Engineer: What is the target, and where does the binder sit?

Analyst: It is a phosphohydrolase from Actinomycetota. The site is a largely hydrophobic stretch of helices and loops with polar edges. All structures and binding outcomes here are computed, and none has been checked by experiment.

Engineer: The target sequence is: MAVLSGAVEAKDPYTAEHENSVADLSVRVAAHLGVDPREQQTIRYAALLHDFGKIAVPAEILNKQGPLDDDEWAVMRRHTIVGAQLLARIPFFEAVHPLVRSAHEHWDGGGYPDGLAGTSIPLGARIILACDALHAMTTDRPYRRRRPLSDALRELQRCSGSQFDPAIVDVLVAEQT

The starting design, a 63-residue minibinder, is: SLEEEQERLKREFREANEEYSRVMARLKEGDSPEIRAEALRVYGRILEILNRMYRVEEALMAQ

Backbone model:
């Protein structure tokens, strides 16, 4: 659970490769679920932009060694709100910013910023969360080694119904095997 | 053509993303108003590129 938490996401360095990979995987999952091409486009942009709000996070929080305390977490979690607000200023991204806001919500309601649960979470946000977690686990990070794909898929399955939408986990497992 | 513009914008997006990555790495090494202003500028450029890409994709879908 903690490995897939915001602490892992908060400390990951931004890379063009990571964001593009998450976006590509998210679109493939959306296509498998029958999402129309226009909504697939919205999901792609949301995935590309979902962590840009970190520009507003203080460097001492971004660089902190070890776990964030509750006050630091409150600051870190705001990046999804800031990211969505920045996008709301651009009319062509009207459909995108709600996905960016909710891309860290958990299926069981334990996520942030709004504590949405189940299908109250936009489908695109549910897709992005699972794809981001899978890519993060299978890619080397400055503070942890990547996991084998089989281990990452088992972790997604273990968190199915809690952190992740079970239907999306099923599609990811099918796509990756 | 629209396809040529799309490919040009994809390259621009990739380049701007790499620049943003470098600026954010510098910010983590030494936060300052100057580095944050640069990060915001690169972020604004990325949003402009994505806005243009969105318009090109809409035009391609309409064909």

Does changing the binder's tyrosine 20 to phenylalanine do anything to predicted binding?

Analyst: Yes, it strengthens it. On the binder's first helix, Phe20 still rests against the target's Tyr14 and Phe52 and now also meets Ile55. This greasy patch probably suits a ring without a hydroxyl. The design becomes the baseline.

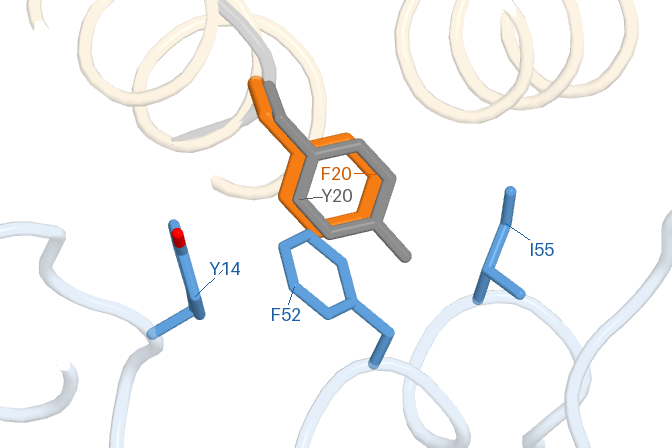
Tyrosine 20 to phenylalanine beside Tyr14, Phe52 and Ile55, with the old side chain gray, the new one orange and target residues blue. These views use one predicted model apiece and draw its polar contacts as dashes; a bond that most other predictions lack is treated as absent in the text.

Engineer: Is binding diminished with asparagine 17 to arginine, lysine 28 to histidine and arginine 55 to glutamine?

Analyst: Yes, it is predicted to be. Arg17 trades a hydrogen bond to the target's Tyr14 for bonds to Asn20 and the Ala16 backbone, and His28 adds contact with Pro13. On the second helix, Gln55 loses the target's Phe92. That loss may matter, but the substitutions can't be separated.

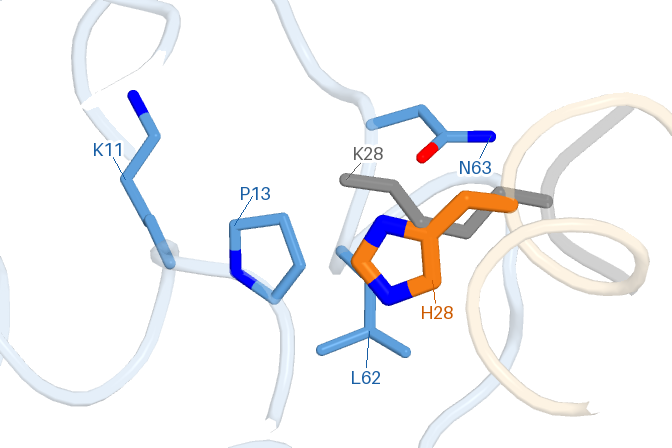
Lysine 28 to histidine, with the target's Lys11, Pro13, Leu62 and Asn63.

Engineer: Would phenylalanine 13 to isoleucine, phenylalanine 20 to methionine and methionine 61 to tryptophan compromise the binder's hold?

Analyst: Likely so, according to the prediction. The binder shifts: Ile13 moves from the target's Leu48 to Val3, Met20 leaves the Tyr14 patch for Ala10, and Trp61 finds no lasting partner. The two lost rings may have helped seat the first helix.

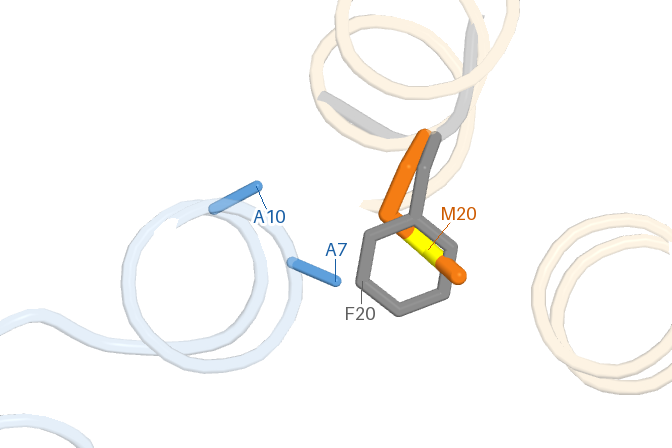
Phenylalanine 20 to methionine near the target's Ala7 and Ala10, with the old binder overlaid on the new pose.

Engineer: Tell me whether leucine 50 to arginine affects binding.

Analyst: It seems to: predicted binding weakens sharply, and no reliable arrangement emerges. Leu50, on the second helix, nestles among the target's Tyr45, Leu49 and Phe93. Burying a long, charged side chain there is probably too costly.

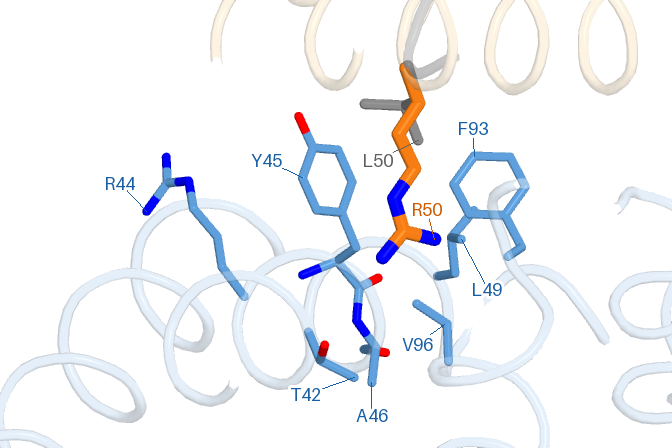
Leucine 50 to arginine overlaid on the earlier pose, near the target's Tyr45, Leu49 and Phe93.

Engineer: Do phenylalanine 20 to leucine, aspartate 31 to serine and arginine 36 to methionine do anything?

Analyst: Yes, they greatly weaken predicted binding, leaving the binder's placement uncertain. In the baseline, Asp31 in the connecting loop touches the target's Ala59, and Arg36 hydrogen-bonds to the backbone of Ile55 and Val57. Methionine can't replace those bonds, but the ring at 20 goes too, so the cause is unclear.

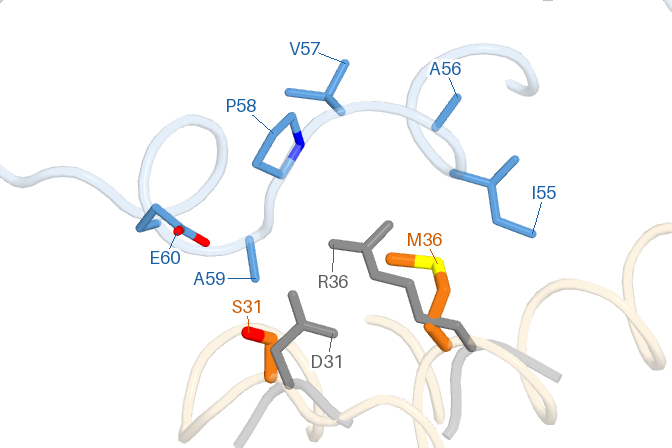
Arginine 36 to methionine and aspartate 31 to serine, with the target's Ile55 through Glu60.

Engineer: Is binding diminished with lysine 28 to arginine, asparagine 51 to isoleucine and tyrosine 54 to asparagine?

Analyst: No, the prediction is that it is enhanced. Arg28, late in the first helix, adds hydrogen bonds to the target's Asn63 and the Leu62 backbone. Ile51 reaches Phe93 as well as Phe92, a plausible match for a nonpolar side chain. Asn54 gives up Gln41 but hydrogen-bonds to Tyr45. No substitution gets sole credit, and all three enter the baseline.

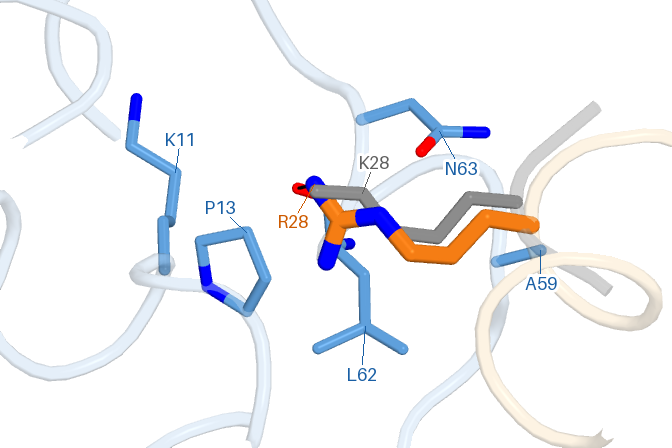
Lysine 28 to arginine, with the target's Lys11, Pro13, Leu62 and Asn63.

Engineer: Would leucine 27 to lysine compromise the hold?

Analyst: Unlikely; the modelled hold tightens. Leu27 touches the target's Ala59, whereas Lys27 lies along Ile55 and hydrogen-bonds to the Val57 backbone, as the binder's Arg36 loses its own backbone bonds there. A flexible chain with a polar tip seems to suit this edge. Lys27 joins the baseline.

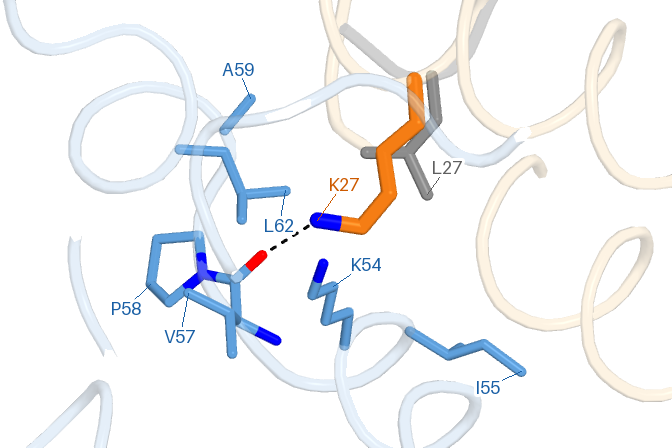
Leucine 27 to lysine, with the target's Ile55, Val57 and Ala59.

Engineer: Tell me whether phenylalanine 20 to valine, lysine 27 to tryptophan and leucine 50 to isoleucine affect binding.

Analyst: They seem to: predicted binding falls steeply, with no trustworthy complex to inspect. Valine is much smaller than the ring it replaces, tryptophan is bulky, and isoleucine branches closer to the backbone than leucine. Any of these could disturb the fit.

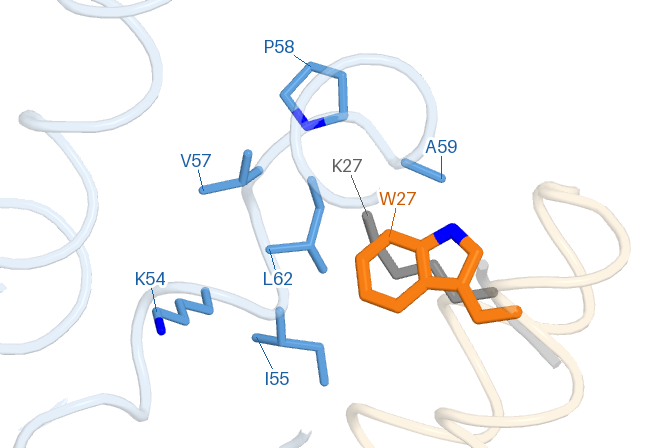
Lysine 27 to tryptophan, with the target's Ile55, Val57 and Ala59.

Engineer: Does lysine 27 to phenylalanine do anything by itself?

Analyst: Yes, it weakens predicted binding. Phe27 settles against the target's Pro58, Ala59 and Leu62, abandoning Ile55 and the bond to Val57. The new packing apparently doesn't repay those losses.

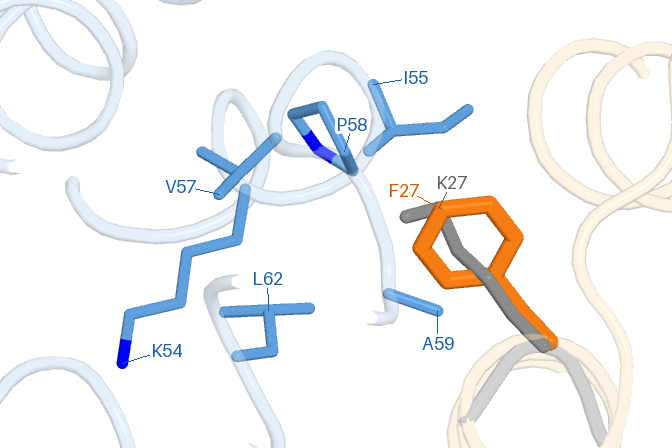
Lysine 27 to phenylalanine, with the target's Val57, Pro58, Ala59 and Leu62.

Engineer: Is binding diminished in the asparagine 17 to methionine variant?

Analyst: No, predicted binding is about the same. On the first helix, Met17 drops the hydrogen bond to the target's Tyr14, keeps Ala16, and adds Glu19 and Phe52. It looks like an even trade, and the baseline stays.

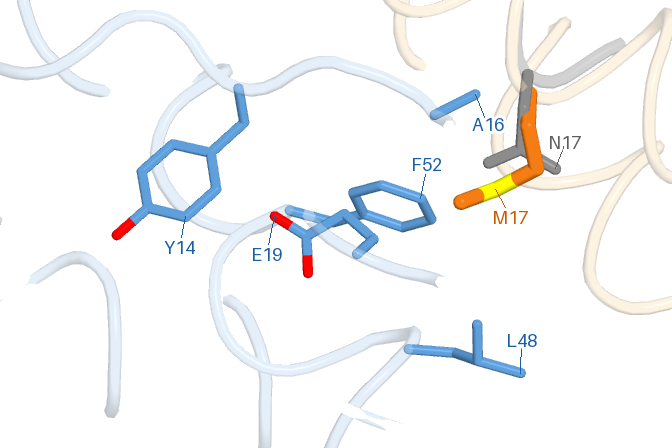
Asparagine 17 to methionine, with the target's Tyr14, Ala16, Glu19 and Phe52.

Engineer: Would asparagine 17 to glutamine, phenylalanine 20 to tryptophan and aspartate 31 to threonine compromise the hold?

Analyst: Unlikely; the computed hold hardly changes. Gln17 hydrogen-bonds to the target's Tyr14 and Asn20, Trp20 covers the same patch as Phe20, and Thr31 loses a backbone bond to Ala59. A larger ring seems tolerable in this combination, but nothing is carried forward.

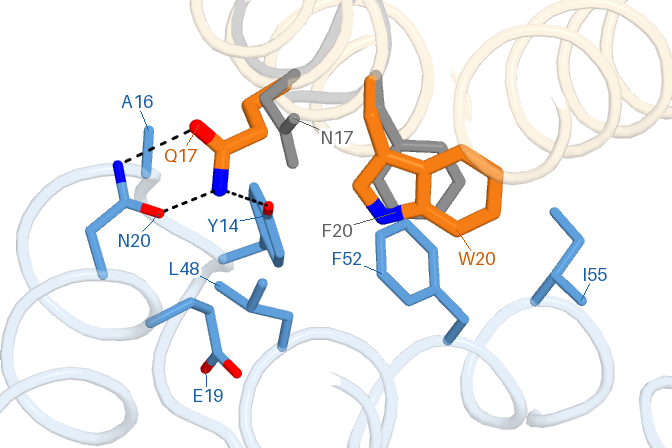
Asparagine 17 to glutamine and phenylalanine 20 to tryptophan, with the target's Tyr14, Asn20, Phe52 and Ile55.

Engineer: Tell me whether lysine 27 to tryptophan with isoleucine 51 to glutamine affects binding.

Analyst: It seems to: predicted binding is far weaker. Yet Trp27 keeps the target's Ile55 and the Val57 bond, and Gln51 still touches Phe92 and Phe93, so the contacts don't explain the drop. Bulk at 27 or a polar amide against those rings might be responsible.

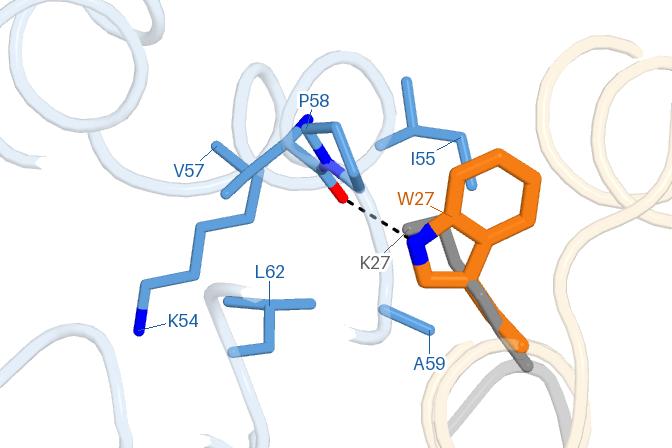
Lysine 27 to tryptophan, with the target's Lys54, Ile55 and Val57.

Engineer: Do serine 21 to threonine and asparagine 54 to phenylalanine do anything?

Analyst: Yes, they weaken predicted binding. On the first helix, Thr21 loses serine's hydrogen bond to the target's Tyr14 backbone. Phe54 swaps its bond to Tyr45 for packing against Tyr45 and Gln41. Either change could be the cause.

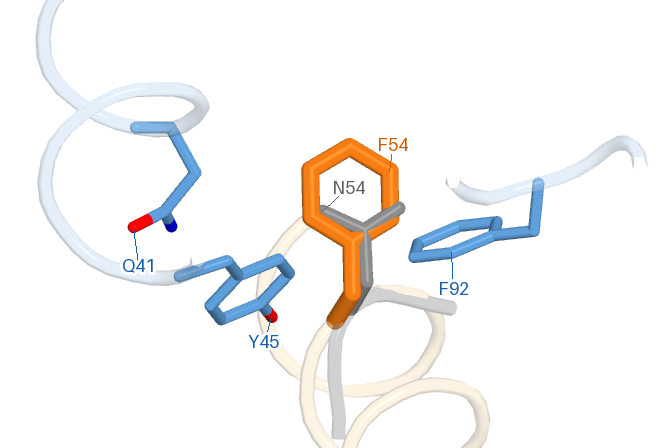
Asparagine 54 to phenylalanine, with the target's Gln41, Tyr45 and Phe92.

Engineer: Is binding diminished with asparagine 17 to valine and lysine 27 to leucine?

Analyst: No, it is essentially undiminished in the prediction. Leu27 returns to the target's Ala59, losing the Val57 bond, while Val17 sits against Tyr14, Thr15, Ala16 and Phe52. Since lysine beats leucine as a single substitution, valine's packing may be compensating. The baseline is unchanged.

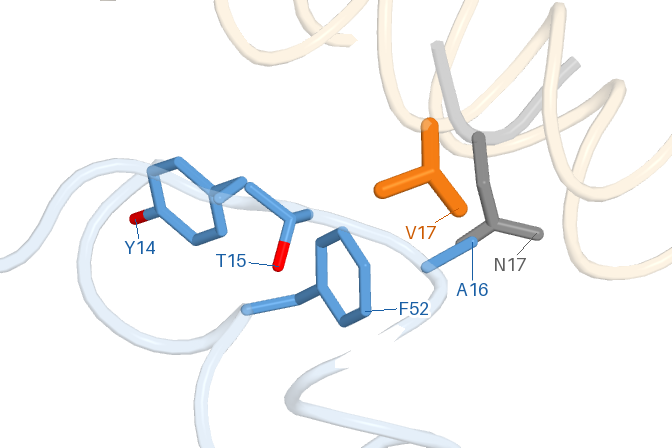
Asparagine 17 to valine, with the target's Tyr14, Thr15, Ala16 and Phe52.

Engineer: Would methionine 24 to glutamate, aspartate 31 to alanine and arginine 36 to alanine compromise the hold?

Analyst: Yes, the predicted hold is much looser. On the first helix, Glu24 leaves the target's Lys54 and Ile55 for Tyr14. Ala31 loses the Ala59 backbone bond, and Ala36 loses what little contact arginine has. A charge beside the hydrophobic patch is one suspect, though it isn't isolated.

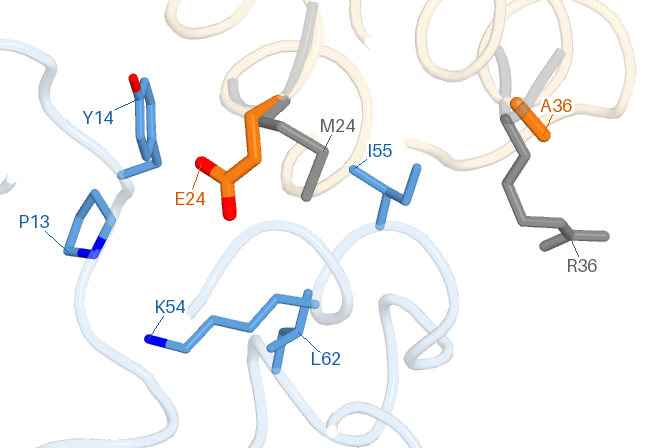
Methionine 24 to glutamate and arginine 36 to alanine, with the target's Tyr14, Lys54 and Ile55.

Engineer: Tell me whether asparagine 17 to methionine with tyrosine 43 to methionine affects binding.

Analyst: It seems to: predicted binding improves. Met17 trades the bond to the target's Tyr14 for contact with Glu19. On the second helix, Met43 keeps Phe52 and Leu86 and adds Ile55. Met17 alone is neutral, so the gain probably comes from Met43, whose flexible, nonpolar chain may fit better, or from the pairing. Both enter the baseline.

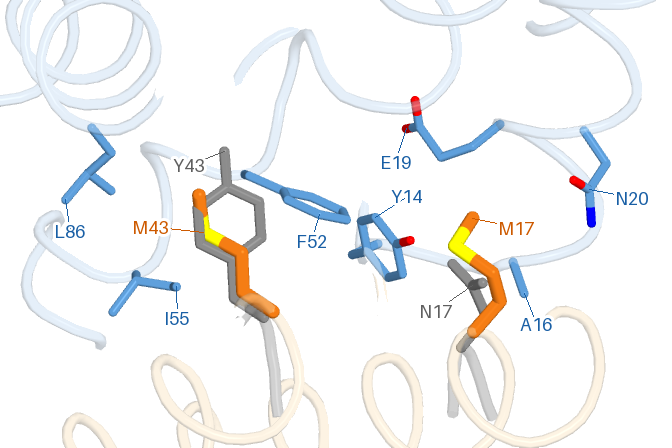
Tyrosine 43 to methionine and asparagine 17 to methionine, with the target's Ala16, Glu19, Phe52, Ile55 and Leu86.

Engineer: Which design is best overall?

Analyst: That last one, predicted to bind far better than the start. It carries Met17, Phe20, Lys27, Arg28, Met43, Ile51 and Asn54.

Its sequence is: SLEEEQERLKREFREAMEEFSRVMARKREGDSPEIRAEALRVMGRILEILIRMNRVEEALMAQ

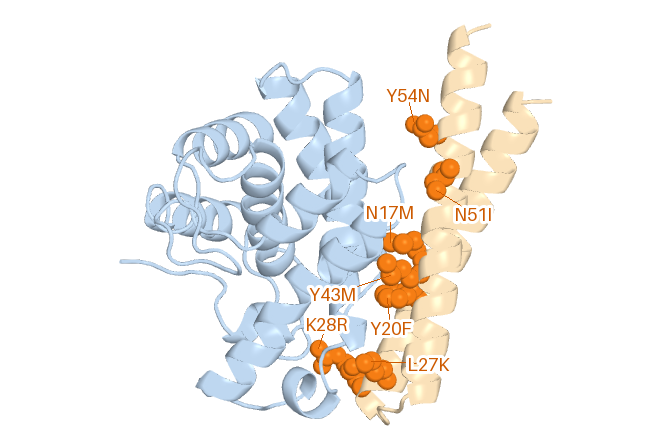
The final complex, with the target pale blue, the binder pale orange and the side chains that differ from the start as orange spheres.

Engineer: So what does this target want from a binder?

Analyst: The predictions favor a nonpolar core. Binder positions 20, 24 and 43 surround the target's Ile55, with an aromatic ring at 20, preferably phenylalanine, and methionine at the other two. Leu47, Leu50 and Ile51 cover the patch formed by the target's Tyr45, Leu49, Phe92 and Phe93.

At the edge, they favor long hydrogen-bond donors: Lys27 for the target's Val57 backbone and Arg28 for Leu62 and Asn63. Position 17 accepts several side chains.

The clearest things to avoid are arginine at 50 and phenylalanine at 27. Tryptophan at 27, glutamate at 24, glutamine at 51 and nonaromatic residues at 20 also accompany weaker predicted binding, but only alongside other substitutions, so those warnings are less certain.